# A nanobody against the OCT domain of Obg

A methionine on a β-strand marks this site on the OCT domain of the GTPase Obg from *Malacoplasma penetrans*. Its strand offers backbone hydrogen bonds and is flanked by acidic residues, while a nearby helix presents both acidic and hydrophobic side chains.

Target sequence: KVEKEQEDIVTYEKDENRIWVVSSKRIAYWFNRIPFNTDENVTRFMQKIKMDEIEQTLKDKGAKIGDSFRIQDVMFEIN

Starting nanobody: EVQLLESGGGLVQPGGSLRLSCAASGFTSVVYLMSWVRQAPGKGPEWVSGINRSGSNTYYADSVQGRFTISRDNSKNTLYLQMNSLRAEDTAVYYCARELVRLGVRPGNLDDIISRGQGTLVTVSS

Here is the predicted structure of the unmutated complex.
Amino acid sequence: KVEKEQEDIVTYEKDENRIWVVSSKRIAYWFNRIPFNTDENVTRFMQKIKMDEIEQTLKDKGAKIGDSFRIQDVMFEIN
Amino acid sequence: EVQLLESGGGLVQPGGSLRLSCAASGFTSVVYLMSWVRQAPGKGPEWVSGINRSGSNTYYADSVQGRFTISRDNSKNTLYLQMNSLRAEDTAVYYCARELVRLGVRPGNLDDIISRGQGTLVTVSS
């Protein structure tokens, strides 16, 4: 039997402070399951949510390296 | 990979001063403060101080306010802790740390420490 990865729709919006807010079902799932209490866990979270694709999408939308975005209350910078 | 290396610990008399350094290297996308956390023998860890990336905002635990000064030199990727008026109760292993920034939350929550170095021992003793 073959399991197919379900399509994940990633939403990109700016909040009242002009900070990109990135959300999806995949992001919410892993945000609630991987604690941000070690570098290894932060790296694992970023891998599970395909952070490199998120950063590229933000750049395609006009964001620059060094601009901030957030997933819920946690801040990230684009690289 | 993020790496932190503390130095500058040693033996010092009460009332003395000591300056700790932390060389930082590596890269991560998550936004963080640089912080100092200490752990005295037989006790749990205690958050000491934090500083934002630019160096414009500094934060101190009440126990060290007025005696310790956190600073950083971004051209050298180095974090410092100047410790003055040292007391026996300041004896601890001091860790350089990266502390997660949460929107709307004051720094100092140990659950937000995402990485730390191996530590440097400070002993304040006659």

All structures and binding changes here are computational predictions, not observations. Numbering is sequential along each chain and follows no antibody scheme.

The methionine is target M75. At the start, the binder's CDR1 loop lies along its strand, R53 of CDR2 pairs with target E77, and CDR3 reaches from target D73 to D39. Every edit is made in the binder, and each mutant is compared with the baseline, the best design so far.

## Mutant 1

CDR3 receives L to E at position 103 and R to P at position 106. L103 rests against target R70 and D73, sharing a backbone hydrogen bond with the latter; R106 has no lasting contact. With these edits applied, binding is predicted to rise, and both are carried forward.

E103 keeps the backbone bond and the contact with R70, and binder V101 gains a backbone bond to target M75. Glutamate plausibly suits the positive arginine, and proline may stiffen the loop, but their contributions cannot be separated.

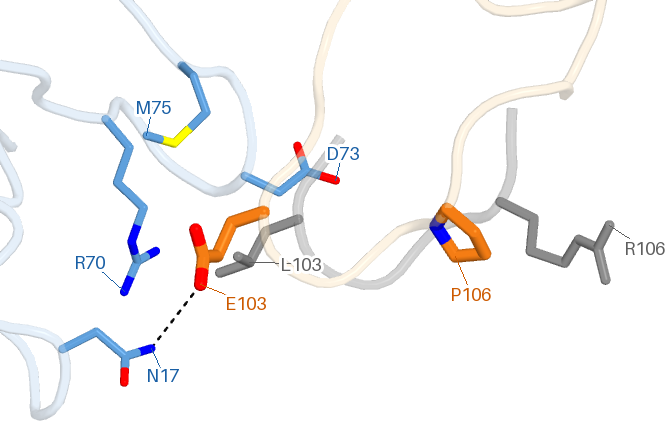
L to E at position 103 and R to P at position 106 with target R70, D73 and M75; old side chains are gray, new ones orange and target residues blue. Each close-up shows one of several predicted models, with close polar atoms joined by dashes; the description keeps to bonds found in a majority of the models.

## Mutant 2

The edits are T to L at position 28 in CDR1 and R to N at position 102 in CDR3. T28 grazes target V42 and M46, while R102 forms a salt bridge with target D73. The pair is worth a look because it severely impairs predicted binding.

The mutant cannot be placed reliably on the target. Losing the charge opposite D73 is a likely cause, although the leucine may contribute.

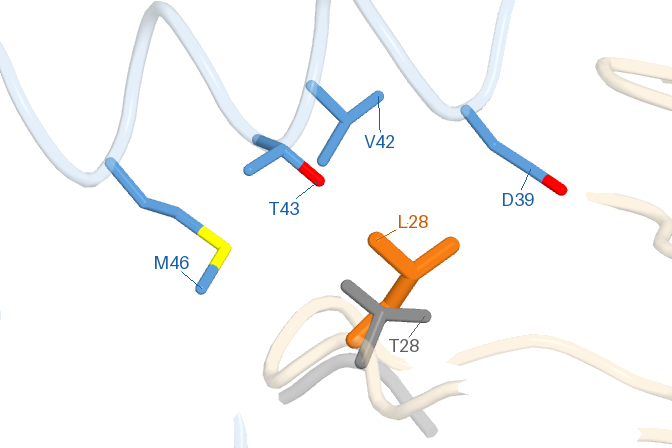
T to L at position 28 with target D39, V42, T43 and M46.

## Mutant 3

CDR3 takes L to M at position 100 and E to R at position 103. L100 touches target F36 and V74, and E103 lies against target R70. This mutant is expected to bind more weakly than the baseline.

M100 keeps both partners. R103 retains its backbone bond and forms salt bridges with target D15 and E16, but brings positive charge close to R70. That repulsion may outweigh the new pairs, or methionine may fit less well.

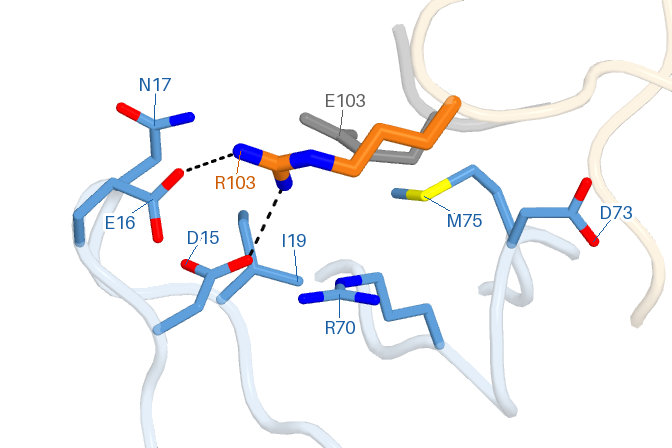
E to R at position 103 with target D15, E16, R70 and D73.

## Mutant 4

L to F at position 100 accompanies I to R at position 114, both in CDR3. L100 meets target F36 and V74; I114 covers target T38, D39 and V42 and bonds to the D39 backbone. The prediction is binding far below the baseline.

No dependable pose emerges. A rigid ring may crowd one hydrophobic contact, and a long charged chain may disturb the other.

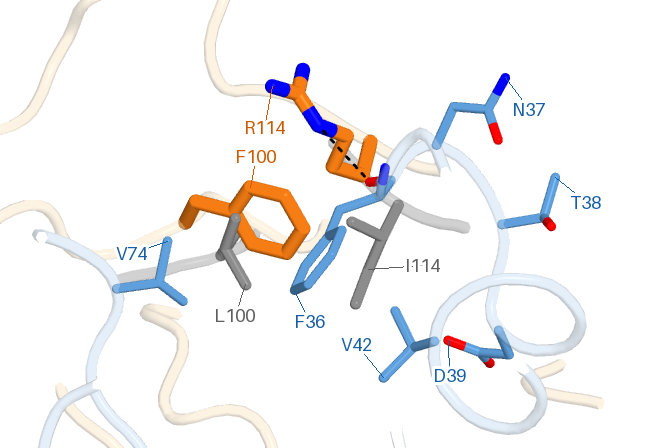
L to F at position 100 and I to R at position 114 with target F36, T38, D39, V42 and V74.

## Mutant 5

CDR1 receives S to Q at position 29 and V to L at position 31. S29 and V31 make backbone bonds with target E77 and M75 respectively, and V31 lies against M75, F76 and E77. If these edits are applied, modelled binding falls.

Both backbone bonds survive. Q29 reaches target M46 and M51 and hydrogen-bonds to E55, while L31 loses touch with E77. The added contacts do not explain the decline; perhaps the larger side chains sit less comfortably along the strand.

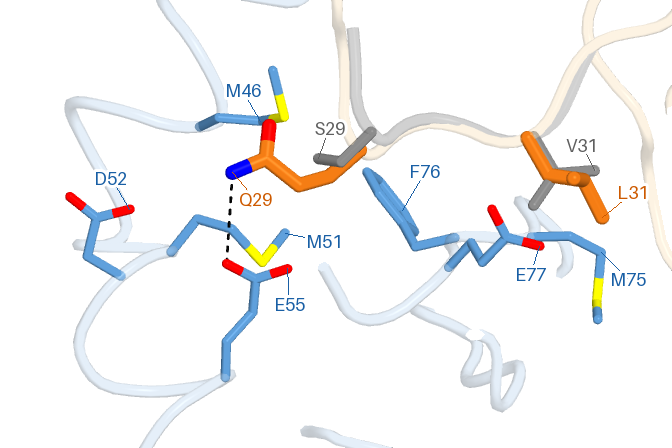
S to Q at position 29 and V to L at position 31 with target M46, E55, M75 and E77.

## Mutant 6

T to N at position 28 comes with S to R at position 115 in CDR3. T28 only brushes target V42 and M46, and S115 hydrogen-bonds to target D39. The combination merits attention because it improves predicted binding, and it becomes the baseline.

N28 settles against target M46, and R115 forms salt bridges with target D39 and E40. Binder R98 and I114 gain contacts with target D39 and N37 respectively. Arginine seems a natural match for the acidic helix, though either edit could supply the gain.

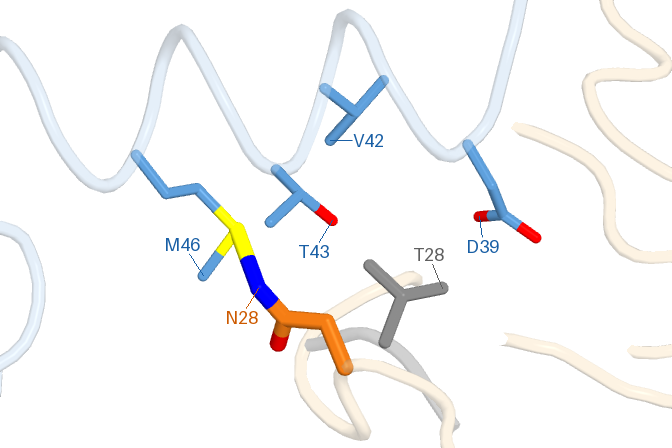
T to N at position 28 with target D39, V42, T43 and M46.

## Mutant 7

The edits are S to G at position 29 and R to K at position 115. In this baseline S29 hydrogen-bonds to target N79, and R115 pairs with target D39 and E40. The mutant is expected to bind on par with the baseline, which stays in place.

G29 and K115 merely skim target M46 and D39 respectively, and binder N28 leaves M46. The contacts do not explain why so little changes. Smallness at 29 and positive charge at 115 may matter more than particular bonds.

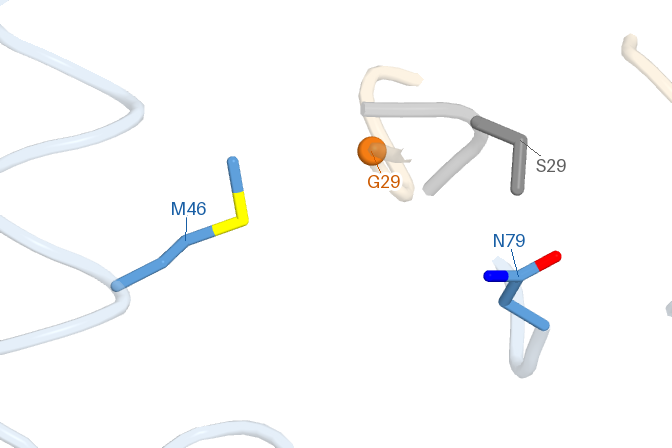
S to G at position 29 with target M46 and N79.

## Mutant 8

N to Y at position 28 joins V to D at position 101 in CDR3. N28 touches target M46, while V101 lies against target M75 and bonds to its backbone. The computed verdict is greatly weakened binding.

Y28 turns to target D39 and V42, hydrogen-bonding to the former. D101 loses the backbone bond, binder E103 leaves M75, and binder V2 and R98 leave D39. An aspartate probably fits poorly beside the target's nonpolar M75 and acidic D73, although the tyrosine may also displace its neighbors.

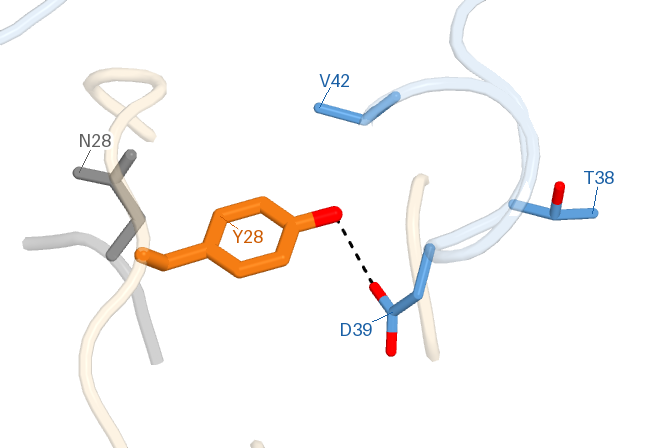
N to Y at position 28 with target T38, D39 and V42, the old binder laid onto the new pose.

## Mutant 9

CDR1 takes N to T at position 28, a reversion, and Y to L at position 32. N28 contacts target M46, and Y32 contacts target E77. With these edits, binding is predicted to go down.

Neither new residue holds a steady contact, and binder R98 slips from target D39. Thinner packing on both helix and strand is the likely cost.

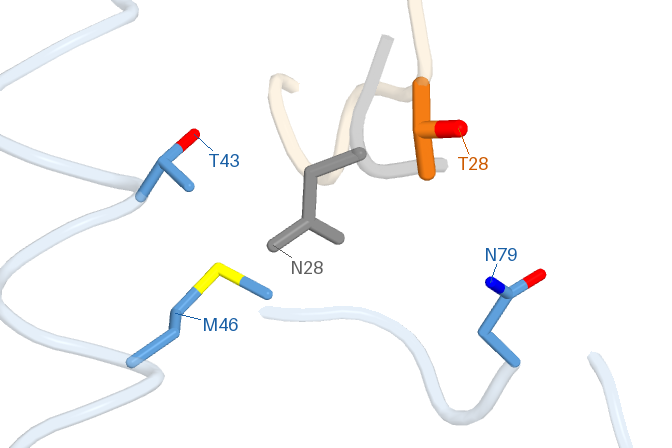
N to T at position 28 with target T43, M46 and N79.

## Mutant 10

V to F at position 30 in CDR1 is paired with E to I at position 103. V30 touches target M46, F76 and E77, with a backbone bond to E77; E103 touches target R70, D73 and M75. The pair is instructive because it sharply reduces modelled binding.

F30 lies against target V42 and F76 without the backbone bond, and binder N28 loses M46. I103 keeps the contacts of glutamate but lacks its charge. The ring may pry CDR1 from the strand, and lost attraction to R70 may add to the damage.

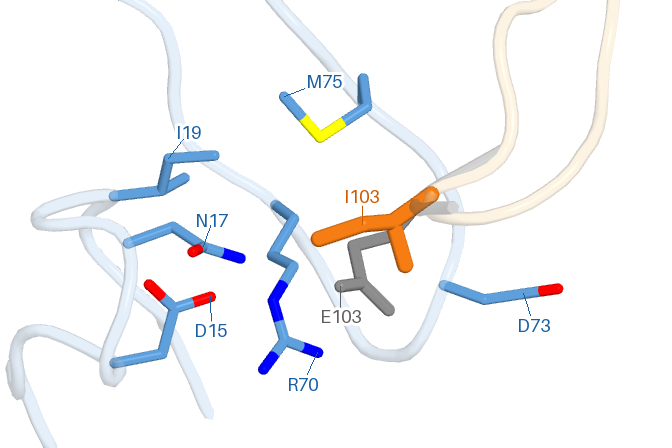
E to I at position 103 with target R70, D73 and M75.

## Mutant 11

The single edit is V to K at position 31. In the current baseline, V31 makes only glancing contact with target V42. The mutant is expected to bind more strongly than the baseline and replaces it.

K31 lies across target M75, F76 and E77 and bonds to the M75 backbone, as valine does in earlier models. It also hydrogen-bonds to target S68. Lysine's hydrocarbon stem probably supplies packing while its amine reaches a polar partner, which neither valine nor leucine can do. The gain comes despite binder E1 approaching the like-charged target E40.

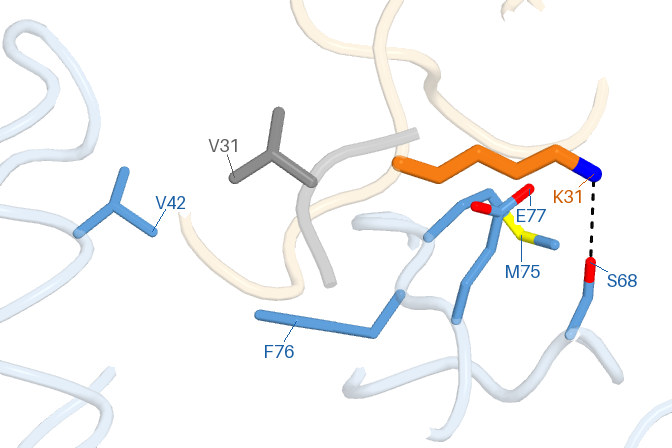
V to K at position 31 with target S68, M75, F76 and E77.

## Mutant 12

V to Y at position 101 replaces the valine that rests on target M75 and bonds to its backbone. The prediction is much weaker binding than the baseline.

Y101 still touches M75 but loses the bond. Binder L100 gains target V74, but binder K31 leaves target F76 and E77, and binder S29 loses its bond to target E55. The bulky ring appears to unsettle both loops along the strand.

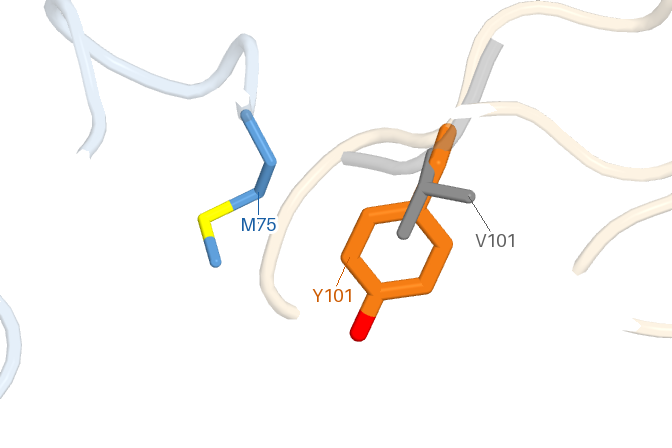
V to Y at position 101 with target M75.

## Mutant 13

The edit is S to F at position 29. S29 now touches target M46, hydrogen-bonds to E55 and N79, and pairs with the E77 backbone. If phenylalanine takes its place, predicted binding drops steeply.

The model finds no convincing arrangement. Since glycine is tolerated in mutant 7, excess bulk is a likelier cause than the missing hydroxyl.

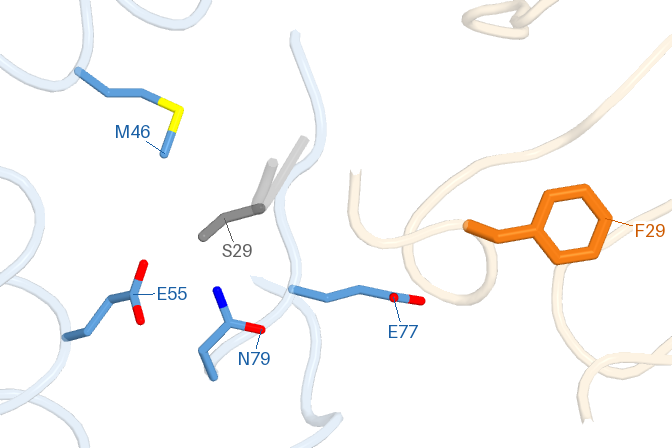
S to F at position 29 with target M46, E55, E77 and N79, the mutant laid onto the baseline pose.

## Mutant 14

CDR3 receives I to N at position 114 and R to N at position 115. I114 covers target N37, T38 and D39, bonding to the D39 backbone, and R115 pairs with target E40. These edits deserve notice because they greatly impair computed binding.

The pose is too uncertain to read. Removing a hydrophobic contact and a positive charge together presumably loosens the hold on the helix.

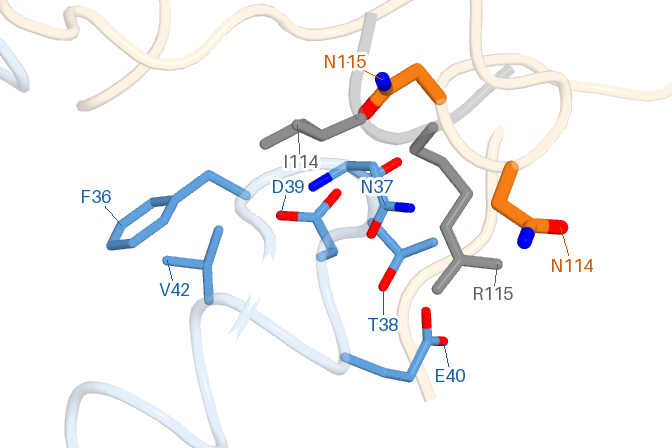
I to N at position 114 and R to N at position 115 with target N37, T38, D39 and E40, the mutant laid onto the baseline pose.

## Mutant 15

R to I at position 98 replaces a CDR3 arginine that forms a salt bridge with target D39. Binding is expected to match the baseline, and the edit is not kept.

I98 has no lasting contact, but binder V2 gains a backbone hydrogen bond to D39, and binder R115 now leans on that aspartate. These contacts may compensate for the lost bridge.

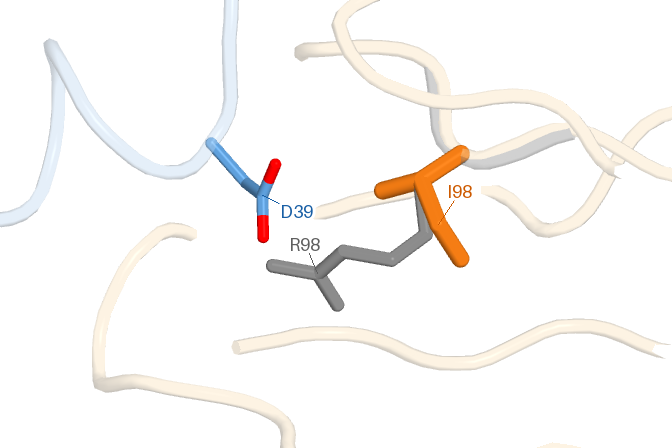
R to I at position 98 with target D39.

## Mutant 16

The CDR3 edits are I to T at position 113 and R to G at position 115. I113 grazes target N37, and R115 pairs with target E40. The computed call is binding far weaker than the baseline.

T113 still grazes N37, while G115 hardly reaches target D39. Binder N28 loses its bond to target T43, and binder R98 its packing against D39. Lost charge and added flexibility at 115 are plausible causes, though the threonine is not tested alone.

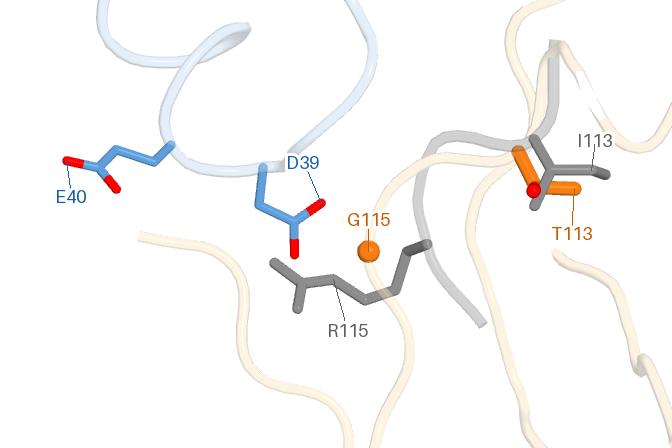
I to T at position 113 and R to G at position 115 with target D39 and E40.

## Mutant 17

N to D at position 28 accompanies L to V at position 100. N28 hydrogen-bonds to target D39 and T43 and touches M46; L100 rests on target F36. With both edits applied, binding is predicted to fall sharply.

No reliable complex emerges. Aspartate would replace a hydrogen-bond donor with a negative charge near D39, and valine may be too short to reach F36.

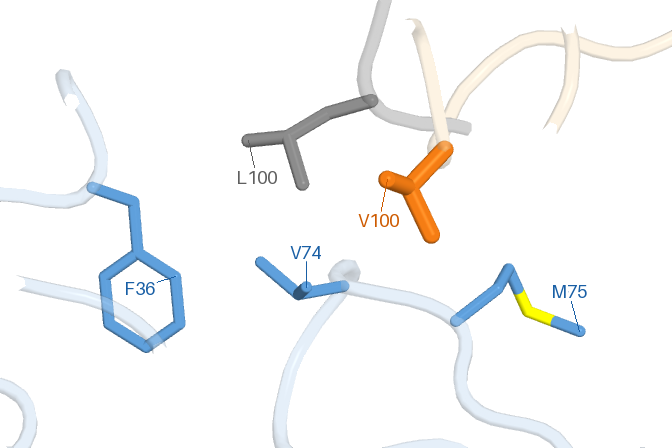
L to V at position 100 with target F36, V74 and M75, the mutant laid onto the baseline pose.

## What the target wants

The best design is mutant 11, which differs from the start by N28, K31, E103, P106 and R115. It is predicted to bind far better than the starting nanobody, with moderate confidence in the modelled interface.

Final sequence: EVQLLESGGGLVQPGGSLRLSCAASGFNSVKYLMSWVRQAPGKGPEWVSGINRSGSNTYYADSVQGRFTISRDNSKNTLYLQMNSLRAEDTAVYYCARELVREGVPPGNLDDIIRRGQGTLVTVSS

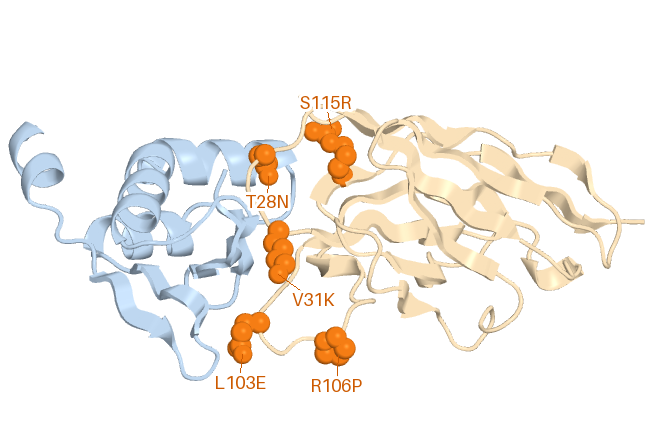
The whole final complex, with the target pale blue, the binder pale orange and side chains that differ from the start as orange spheres.

The predictions favor a binder that pairs its backbone with the target stretch from D73 to E77, through binder positions 29, 31, 101 and 103. They prefer a small residue at 29, compact valines at 30 and 101, and lysine at 31, the only gain isolated by a single edit.

Evidence from paired edits is less direct. It favors binder R102 opposite target D73, E103 beside target R70, and L100 against target F36. Along the acidic helix, it favors neutral asparagine at binder position 28, isoleucine at 114 and a positive side chain at 115, whereas the single edit at 98 suggests that arginine there is replaceable.

The clearest things to avoid are aromatic rings at binder positions 29 and 101. The predictions also disfavor mutants carrying rings at 30 or 100, acids at 28 or 101, arginine at 103, or no charge at 102 or 115. On this surface, they reward close backbone pairing and matched charges more than added bulk.